Scientist: How does a nanobody grip a helical surface where small, greasy side chains lie among charged ones? It has to cover the former without stranding the latter away from water. Our target is a CoA-binding domain-containing protein from Desulfobotulus, possibly just one domain of it.

Target: MGKGRILKSDGDIQLALKNAKTIAVLGMSPKEERDSNRVGKYMMAAGYDLIPVNPAKGEILGLAVQEKIEDLEPGSVDILDVFRKSEDVAGHVDGAIALKPKLVWMQLGVENMEAAERLMEAGIDVIMDKCIKVEHARLVV

Starting nanobody: QVQLQESGGGLVQAGGSLRLSCAASGSIFKNYVAGWYRQAPGKQREFVAISSRSRTLYAGSVKGRFTISRDNAKNTVYLQMNSLEPEDTAVYYCNVFDIRGFYWGQGTQVTVSA

Backbone model:
């Protein structure tokens, strides 16, 4: 049983994207102009099943919004896609470990090495400071 | 590059039906996502329905009454609206997006009278 890694090579990132089916989007906004909404729409068009996570109740794109990642069934998510400020990521690490995604993806401008080290110690791969839409368009399409 | 043209709006009495059409011109990737949104006076634009290759999703307020569909041969997206209520009165916008862009139509007015 090995530790997780920070995925940096194009091959590792490509494989993670091609093998994933379900993406939980932590911090997904219902507002059409926000990056988390636009990126979510892109990933839906790319064929992924999305789970929006946002403290507000309701729906985003007809999908029921989950209040927090702790409400998701462990093992049900391949990628946890994080739209949170870098300083706020640490507050989600315990929930992410309990969720057991294969990969935690911190979006562009989101980077937290202490959180990444805790995730890797728990066997979860990490990507930081990259836009999942940009990497998918570059590596998979 | 992609232009969207909505049609089929109009005035209808409560309980009635309308079918909206959205014709897309230009090049769109095969795996595009199509949707309908609406904006009532004084309100923010809200999601109505979305159709991707694998999924069709509806706002809770229209589920069971509205049906999104599409004809890929004609590059046309439809919204069948049944059991219309005055609360459905709004400008309805077609939206199409793919991995390269987001495209909006100009909107078509739907007015449902009591």
């Amino acid at each position: 049983m090995g530790k997780g890694r920070i995925l940096k090579s194009d091959g590792d990132i490509q494989l993670a994207l091609k093998n994933a089916k379900t993406i939980a989007v932590l911090g997904m906004s219902p507002k059409e102009e926000r990056d988390s909404n636009r990126v979510g729409k892109y990933m839906m068009a790319a064929g992924y099943d999305l789970i929006p996570v946002n403290p507000a109740k309701g729906e985003i794109l007809g999908l029921a919004v989950q209040e927090k990642i702790e409400d998701l069934e462990p093992g049900s998510v391949d990628i946890l896609d994080v739209f949170r400020k870098s300083e706020d990521v640490a507050g989600h690490v315990d929930g992410a470990i309990a969720l057991k995604p294969k990969l935690v993806w911190m979006q562009l401008g989101v980077e937290n090495m202490e959180a990444a080290e805790r995730l890797m110690e728990a066997g979860i791969d990490v990507i930081m400071d990259k836009c999942i839409k940009v990497e998918h368009a570059r590596l998979v399409v | 590059q992609v232009q969207l043209q909505e049609s089929g709006g109009g005035l209808v009495q409560a309980g009635g039906s309308l079918r909206l059409s959205c014709a897309a011109s230009g090049s769109i990737f095969k795996n595009y996502v199509a949707g309908w949104y609406r904006q009532a006076p004084g309100k923010q634009r809200e999601f109505v329905a979305i159709s991707s290759r694998s999924r069709t999703l509806y706002a809770g307020s229209v589920k069971g009454r509205f049906t999104i569909s599409r004809d890929n041969a004609k590059n046309t997206v439809y919204l069948q609206m049944n059991s219309l209520e005055p609360e459905d009165t709004a400008v309805y916008y077609c939206n199409v997006f793919d991995i390269r862009g987001f495209y909006w139509g100009q909107g078509t007015q739907v007015t449902v009278s009591a």

Colleague: All structures and effects on binding here are model predictions, not laboratory measurements. Numbering runs sequentially along each chain, without an antibody scheme. Every replacement is in the binder, and each candidate is compared with the reference, the best design up to that point.

Scientist: What happens with Asn95Asp and Phe102Tyr, both in CDR3?

Colleague: The modelled interface deteriorates. Asn95 originally grazes target Lys41, while Phe102 rests against target Arg38 and Lys41. An acid and a hydroxyl seem reasonable near those bases, but the candidate has no reliable placement, so contacts cannot explain the result.

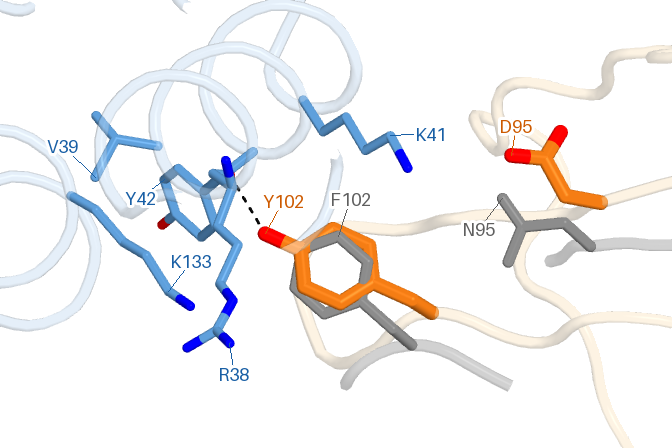
Phe102Tyr and Asn95Asp near target Arg38 and Lys41, with old side chains gray, new ones orange and target residues blue. Dashes in these pictures mark polar contacts in a single prediction; the text follows the consensus of the predictions, so the two can differ.

Scientist: And Phe97Leu with Ile99Pro, in the same loop?

Colleague: That candidate is less likely to bind, by the model. In the reference, Phe97 covers target Lys41 and Ala45, and Ile99 meets target Tyr42 and Val141. No trustworthy arrangement emerges afterwards. Losing the ring or constraining the backbone with proline could be responsible.

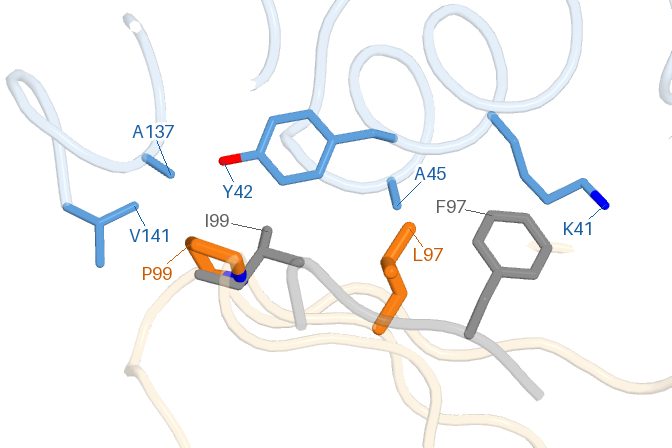
Phe97Leu and Ile99Pro beside target Lys41, Tyr42, Ala45 and Val141.

Scientist: What about Arg55Asn in CDR2, with Ile99Val?

Colleague: Again the modelled interface deteriorates. Neutral asparagine cannot reproduce Arg55's salt bridge to target Asp49, and valine has less reach toward target Tyr42 and Val141. Either might matter, but the docking is too uncertain to tell.

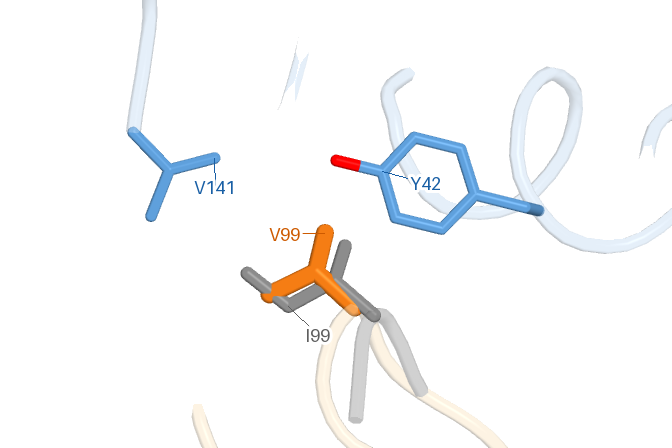
Ile99Val with target Tyr42 and Val141.

Scientist: How does Leu57Tyr fare alone?

Colleague: By the model, it is less likely to bind. Leu57, in CDR2, leans on target Leu63. The larger ring may fit poorly in these surroundings, although no dependable complex is available to show that.

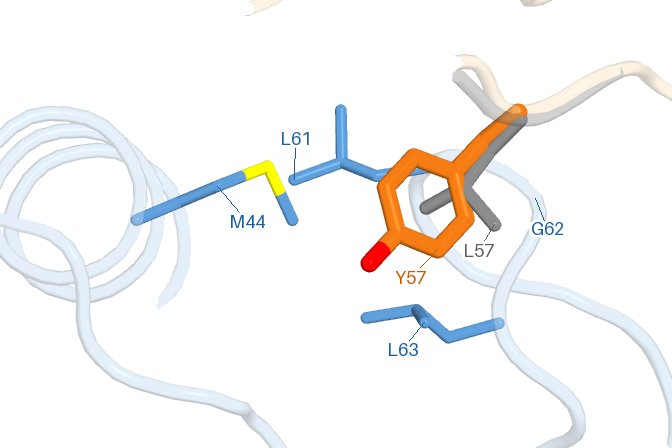
Leu57Tyr laid onto the earlier design's pose, near target Met44, Leu61, Gly62 and Leu63.

Scientist: And Leu57Ser?

Colleague: The modelled interface improves greatly, making this the reference. Serine trades the contact with target Leu63 for a hydrogen bond to the backbone of target Gly62. A small hydroxyl plausibly suits this loop's exposed backbone. Binder Val33 also reaches target Met44, and binder Ile50 takes over target Leu61 from binder Phe47, though binder Gly60 loses its bond to target Glu59.

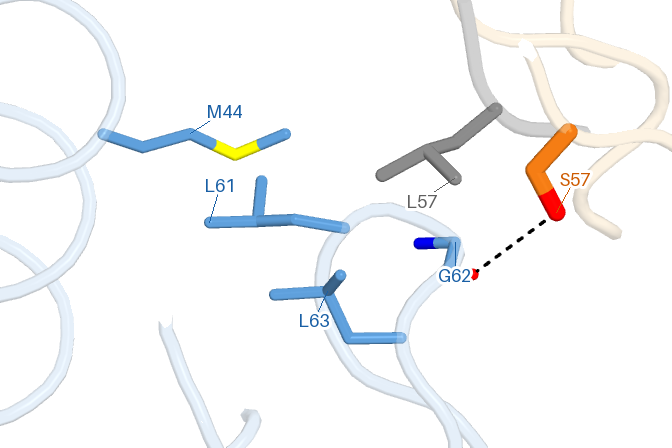
Leu57Ser beside target Met44, Leu61, Gly62 and Leu63.

Scientist: What do Arg100Tyr and Phe102Asp do in CDR3?

Colleague: They make the design more likely to bind, by the model, and both carry forward. Asp102 keeps the old ring's contact with target Lys41 and adds a salt bridge, while binder Asn95 gains a hydrogen bond to that lysine. Tyr100 brushes target Val141, where arginine had no stable partner. Charge pairing is an attractive explanation, but the two replacements are not separated.

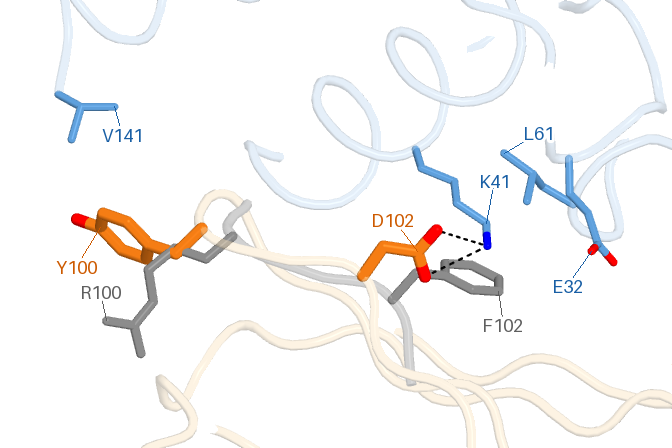
Phe102Asp and Arg100Tyr with target Glu32, Lys41 and Val141.

Scientist: Suppose we take Asn31Leu in CDR1 and Ser54Thr in CDR2?

Colleague: The modelled interface deteriorates. Position 31 goes from skimming target Ala45 to lying against target Val141, and Thr54 lightly meets target Gly47, where serine had no partner. The binder moves, parting its Phe97 from target Ala45 and its Ile50 from target Leu61. The new hydrophobic contact apparently does not compensate.

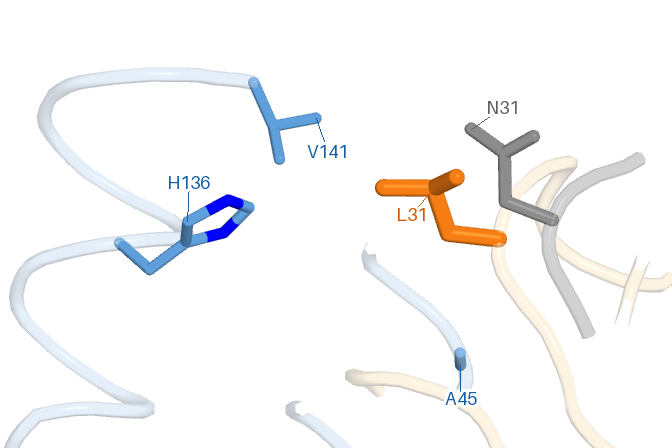
Asn31Leu near target Ala45, His136 and Val141, with the old binder laid onto the new pose.

Scientist: What about Arg55Ser with Asp102Trp?

Colleague: This pair is far less likely to bind, by the model. Serine loses the contact Arg55 has with target Leu63. Tryptophan lies against target Arg38 and Lys41 but cannot form the salt bridge, and binder Asn95's hydrogen bond to Lys41 disappears too. Aromatic bulk may be a poor substitute for charge, though Arg55Ser could share the blame.

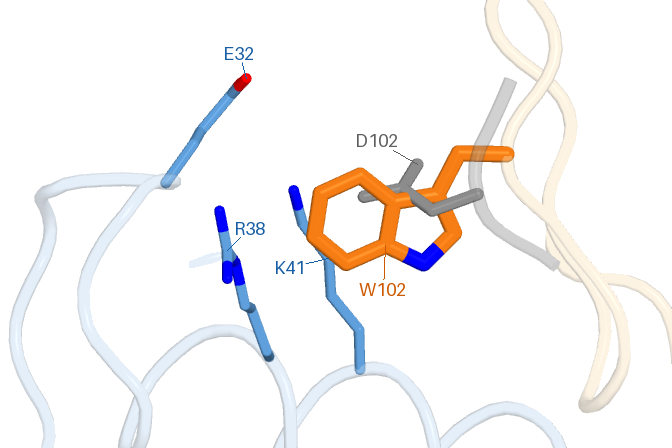
Asp102Trp beside target Glu32, Arg38 and Lys41.

Scientist: And Ile99Ala by itself?

Colleague: The modelled interface deteriorates sharply. Isoleucine spans target Tyr42, Ala45, Ala46 and Val141, whereas alanine only grazes target Tyr42, Lys133 and Ala137. The binder resettles, with its Ile50 moving from target Leu61 to Lys41. I infer that, with these neighbours, a methyl group leaves the hydrophobic patch poorly covered.

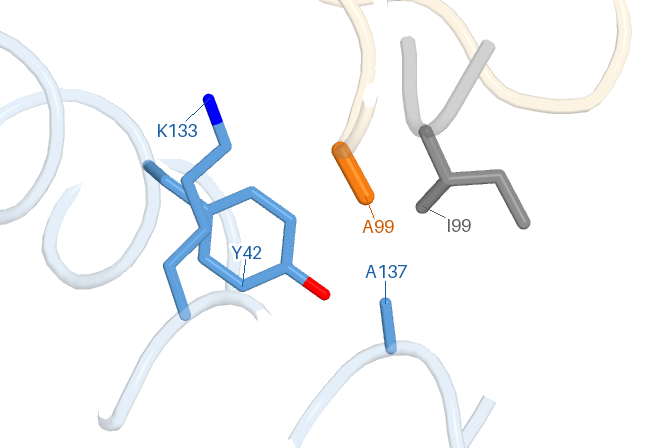
Ile99Ala near target Tyr42, Lys133 and Ala137, with the old binder laid onto the new pose.

Scientist: How does Asn31Leu behave alongside Ser57Glu?

Colleague: By the model, the candidate is less likely to bind. Glutamate touches target Gly62 and Leu63 but lacks serine's hydrogen bond to the backbone. Leu31 again finds target Val141, and binder Phe97 again leaves target Ala45. That recurrence makes Leu31 a suspect, although it never appears alone.

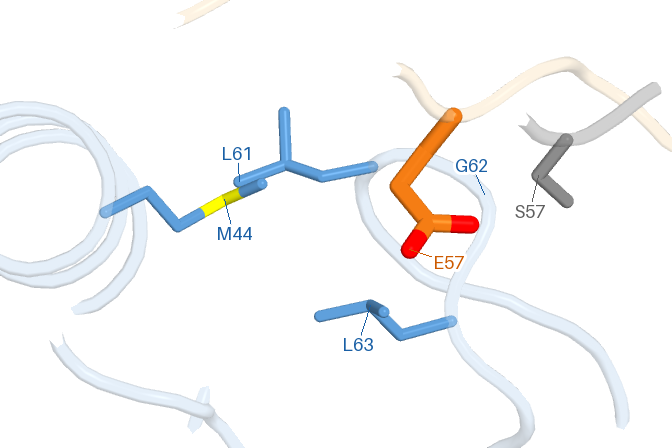
Ser57Glu with target Met44, Leu61, Gly62 and Leu63.

Scientist: What comes of Phe97Tyr and Asp98Glu in CDR3?

Colleague: A large deterioration of the modelled interface, leaving no credible docking. In the reference, Phe97 sits against target Lys41, Met44 and Ala45, while Asp98 only skirts Ala45. Burying a hydroxyl there could be costly, but the longer acid cannot be cleared.

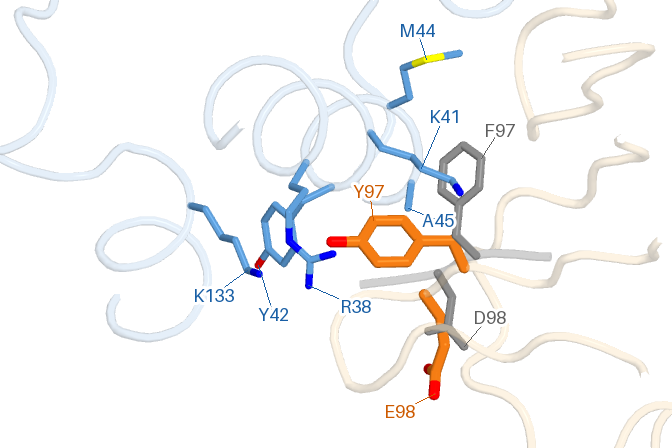
Phe97Tyr and Asp98Glu near target Lys41, Tyr42, Met44 and Ala45.

Scientist: What about Val33Phe in CDR1, with Ile99Met?

Colleague: The modelled interface is about as good as before, so the reference stays. Phe33 extends valine's contact with target Ala45 to Ala46, while Met99 leaves isoleucine's patch for target Ala137. As the binder repositions, its Ser57 lets go of the backbone of target Gly62 and its Arg55 bonds to that of target Tyr48. Gains and losses seem to cancel.

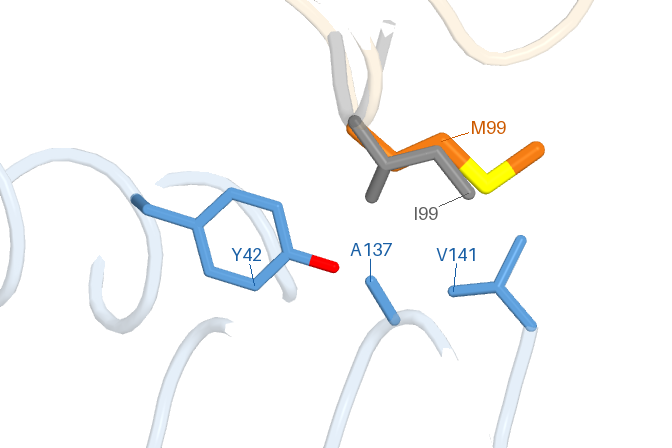
Ile99Met near target Tyr42, Ala137 and Val141, with the old binder laid onto the new pose.

Scientist: And Phe97Gly with Tyr100Asp?

Colleague: The model makes that much less likely to bind. Glycine gives up the ring's hold on target Lys41, Met44 and Ala45, aspartate loses tyrosine's light touch on target Val141, and the binder slides. The missing Phe97 ring probably matters more, since it covers more of the site, but that is an inference.

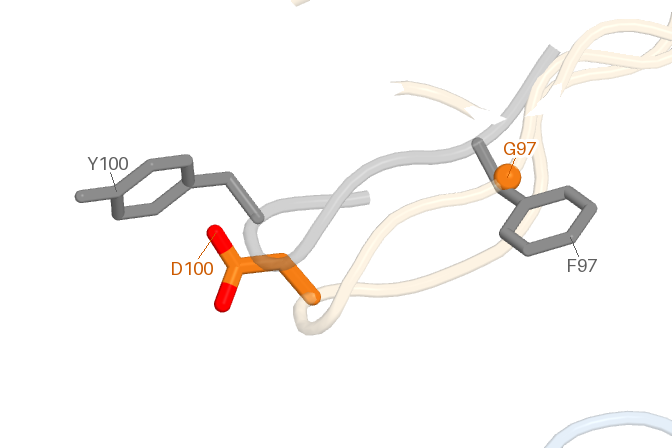
Phe97Gly and Tyr100Asp, with the old binder laid onto the new pose and no target residue near enough to draw.

Scientist: What if Val33Phe is paired with Ile99Ala?

Colleague: The modelled interface improves, and this becomes the reference. Phe33 covers target Tyr42 as well as Ala45. Ala99 retains only Tyr42 from isoleucine's patch, but meets target Lys133 and hydrogen-bonds to it through its own backbone. In the altered orientation, binder Tyr37 bonds to target Lys41 and binder Ile50 rests against it.

Since Ile99Ala alone does so poorly, Phe33 makes the difference here. Its ring plausibly replaces the lost hydrophobic cover, while alanine may let CDR3 approach more closely than methionine does.

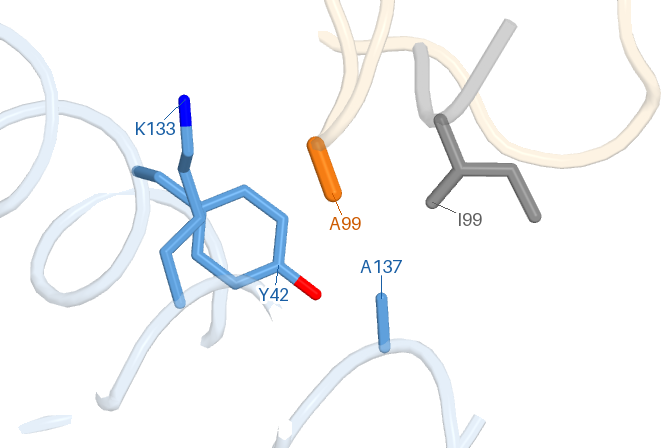
Ile99Ala beside target Tyr42, Lys133 and Ala137, with the old binder laid onto the new pose.

Scientist: What does Asp98Asn do?

Colleague: It leaves the design about equally likely to bind, by the model, and is not kept. Acid and amide both just brush target Tyr42, suggesting that this charge contributes little.

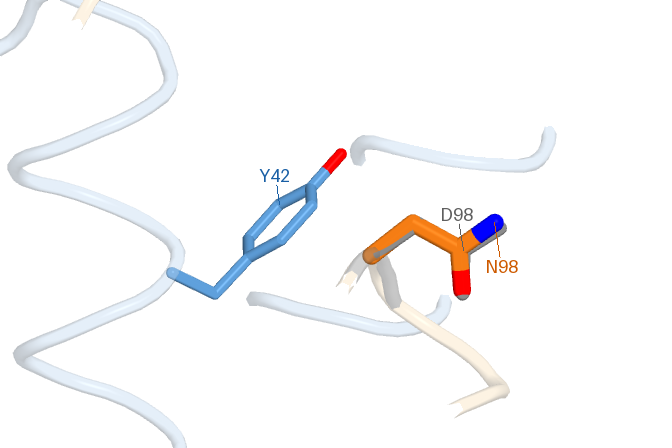
Asp98Asn next to target Tyr42.

Scientist: And Ile50Trp with Ser57Thr, both in CDR2?

Colleague: The modelled interface deteriorates markedly. Tryptophan meets the same target residues as isoleucine, Lys41 and Met44. Threonine stays against Met44 but loses the hydrogen bond that serine now makes to the backbone of target Leu61. That loss or crowding by the indole might explain the drop.

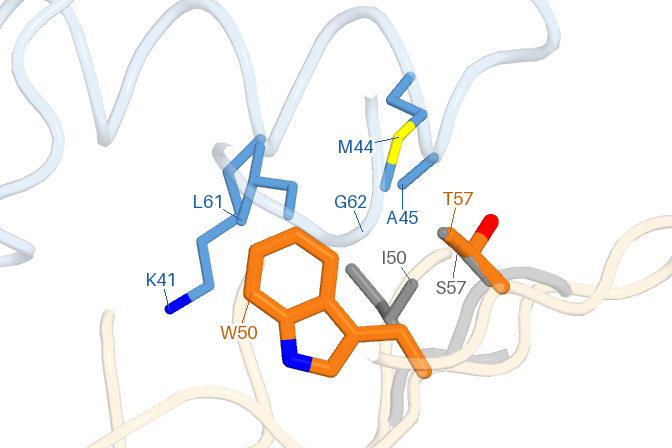
Ile50Trp and Ser57Thr near target Lys41, Met44, Leu61 and Gly62.

Scientist: What about Ser52Gly with Ser57Tyr, also in CDR2?

Colleague: This candidate is more likely to bind, by the model, and becomes the reference. Tyr57 lies against target Met44 and hydrogen-bonds to its backbone in place of Leu61's. Gly52 surrenders serine's bond to the backbone of target Ala45, but binder Arg53 now forms a main-chain bond there and touches target Ala46.

Tyrosine at 57 does poorly in the starting design, so its value seems to depend on context. Glycine may make room, or the earlier reorientation may help.

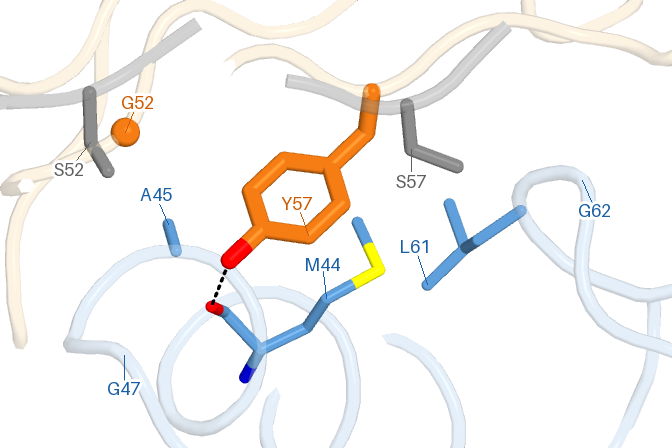
Ser57Tyr and Ser52Gly beside target Met44, Ala45, Gly47 and Leu61.

Scientist: Which design is best overall?

Colleague: That last one, carrying Val33Phe, Ser52Gly, Leu57Tyr, Ile99Ala, Arg100Tyr and Phe102Asp. Its interface is confidently predicted, and by the model it is far more likely to bind than the start.

Final nanobody: QVQLQESGGGLVQAGGSLRLSCAASGSIFKNYFAGWYRQAPGKQREFVAISGRSRTYYAGSVKGRFTISRDNAKNTVYLQMNSLEPEDTAVYYCNVFDAYGDYWGQGTQVTVSA

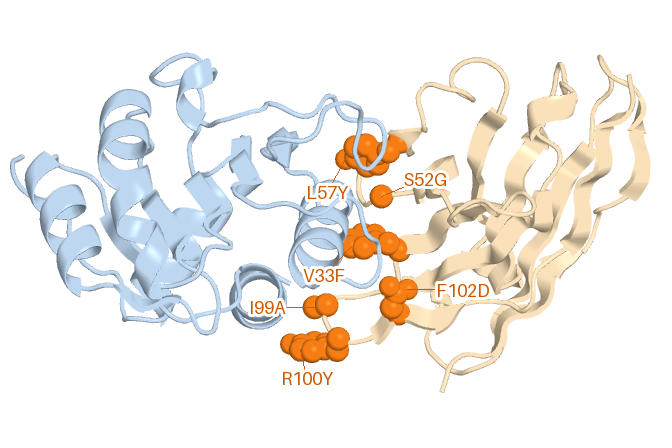
The whole final complex, with the target pale blue, the binder pale orange and side chains that differ from the start as orange spheres.

Scientist: So what does this target want from a binder?

Colleague: The predictions favor hydrophobic cover over the target helix running from Lys41 to Ala46, supplied by binder Phe33, Phe97 and Ile50. They favor polar partners for target Lys41: an acid at binder position 102, with hydrogen bonds from Tyr37 and Asn95. At the edges, binder Arg55 pairs with target Asp49, and framework Arg45 with target Glu32.

Position 57 does best when its side chain hydrogen-bonds to target backbone, as serine does, or as tyrosine does alongside Gly52. Position 99 suits alanine when Phe33 is present, and isoleucine when position 33 is valine.

Avoid shrinking 99 without that compensating ring. With less certainty, because these replacements come in pairs, the predictions also discourage replacing Phe97 or Arg55, leucine at 31, and tryptophan at 50 or 102.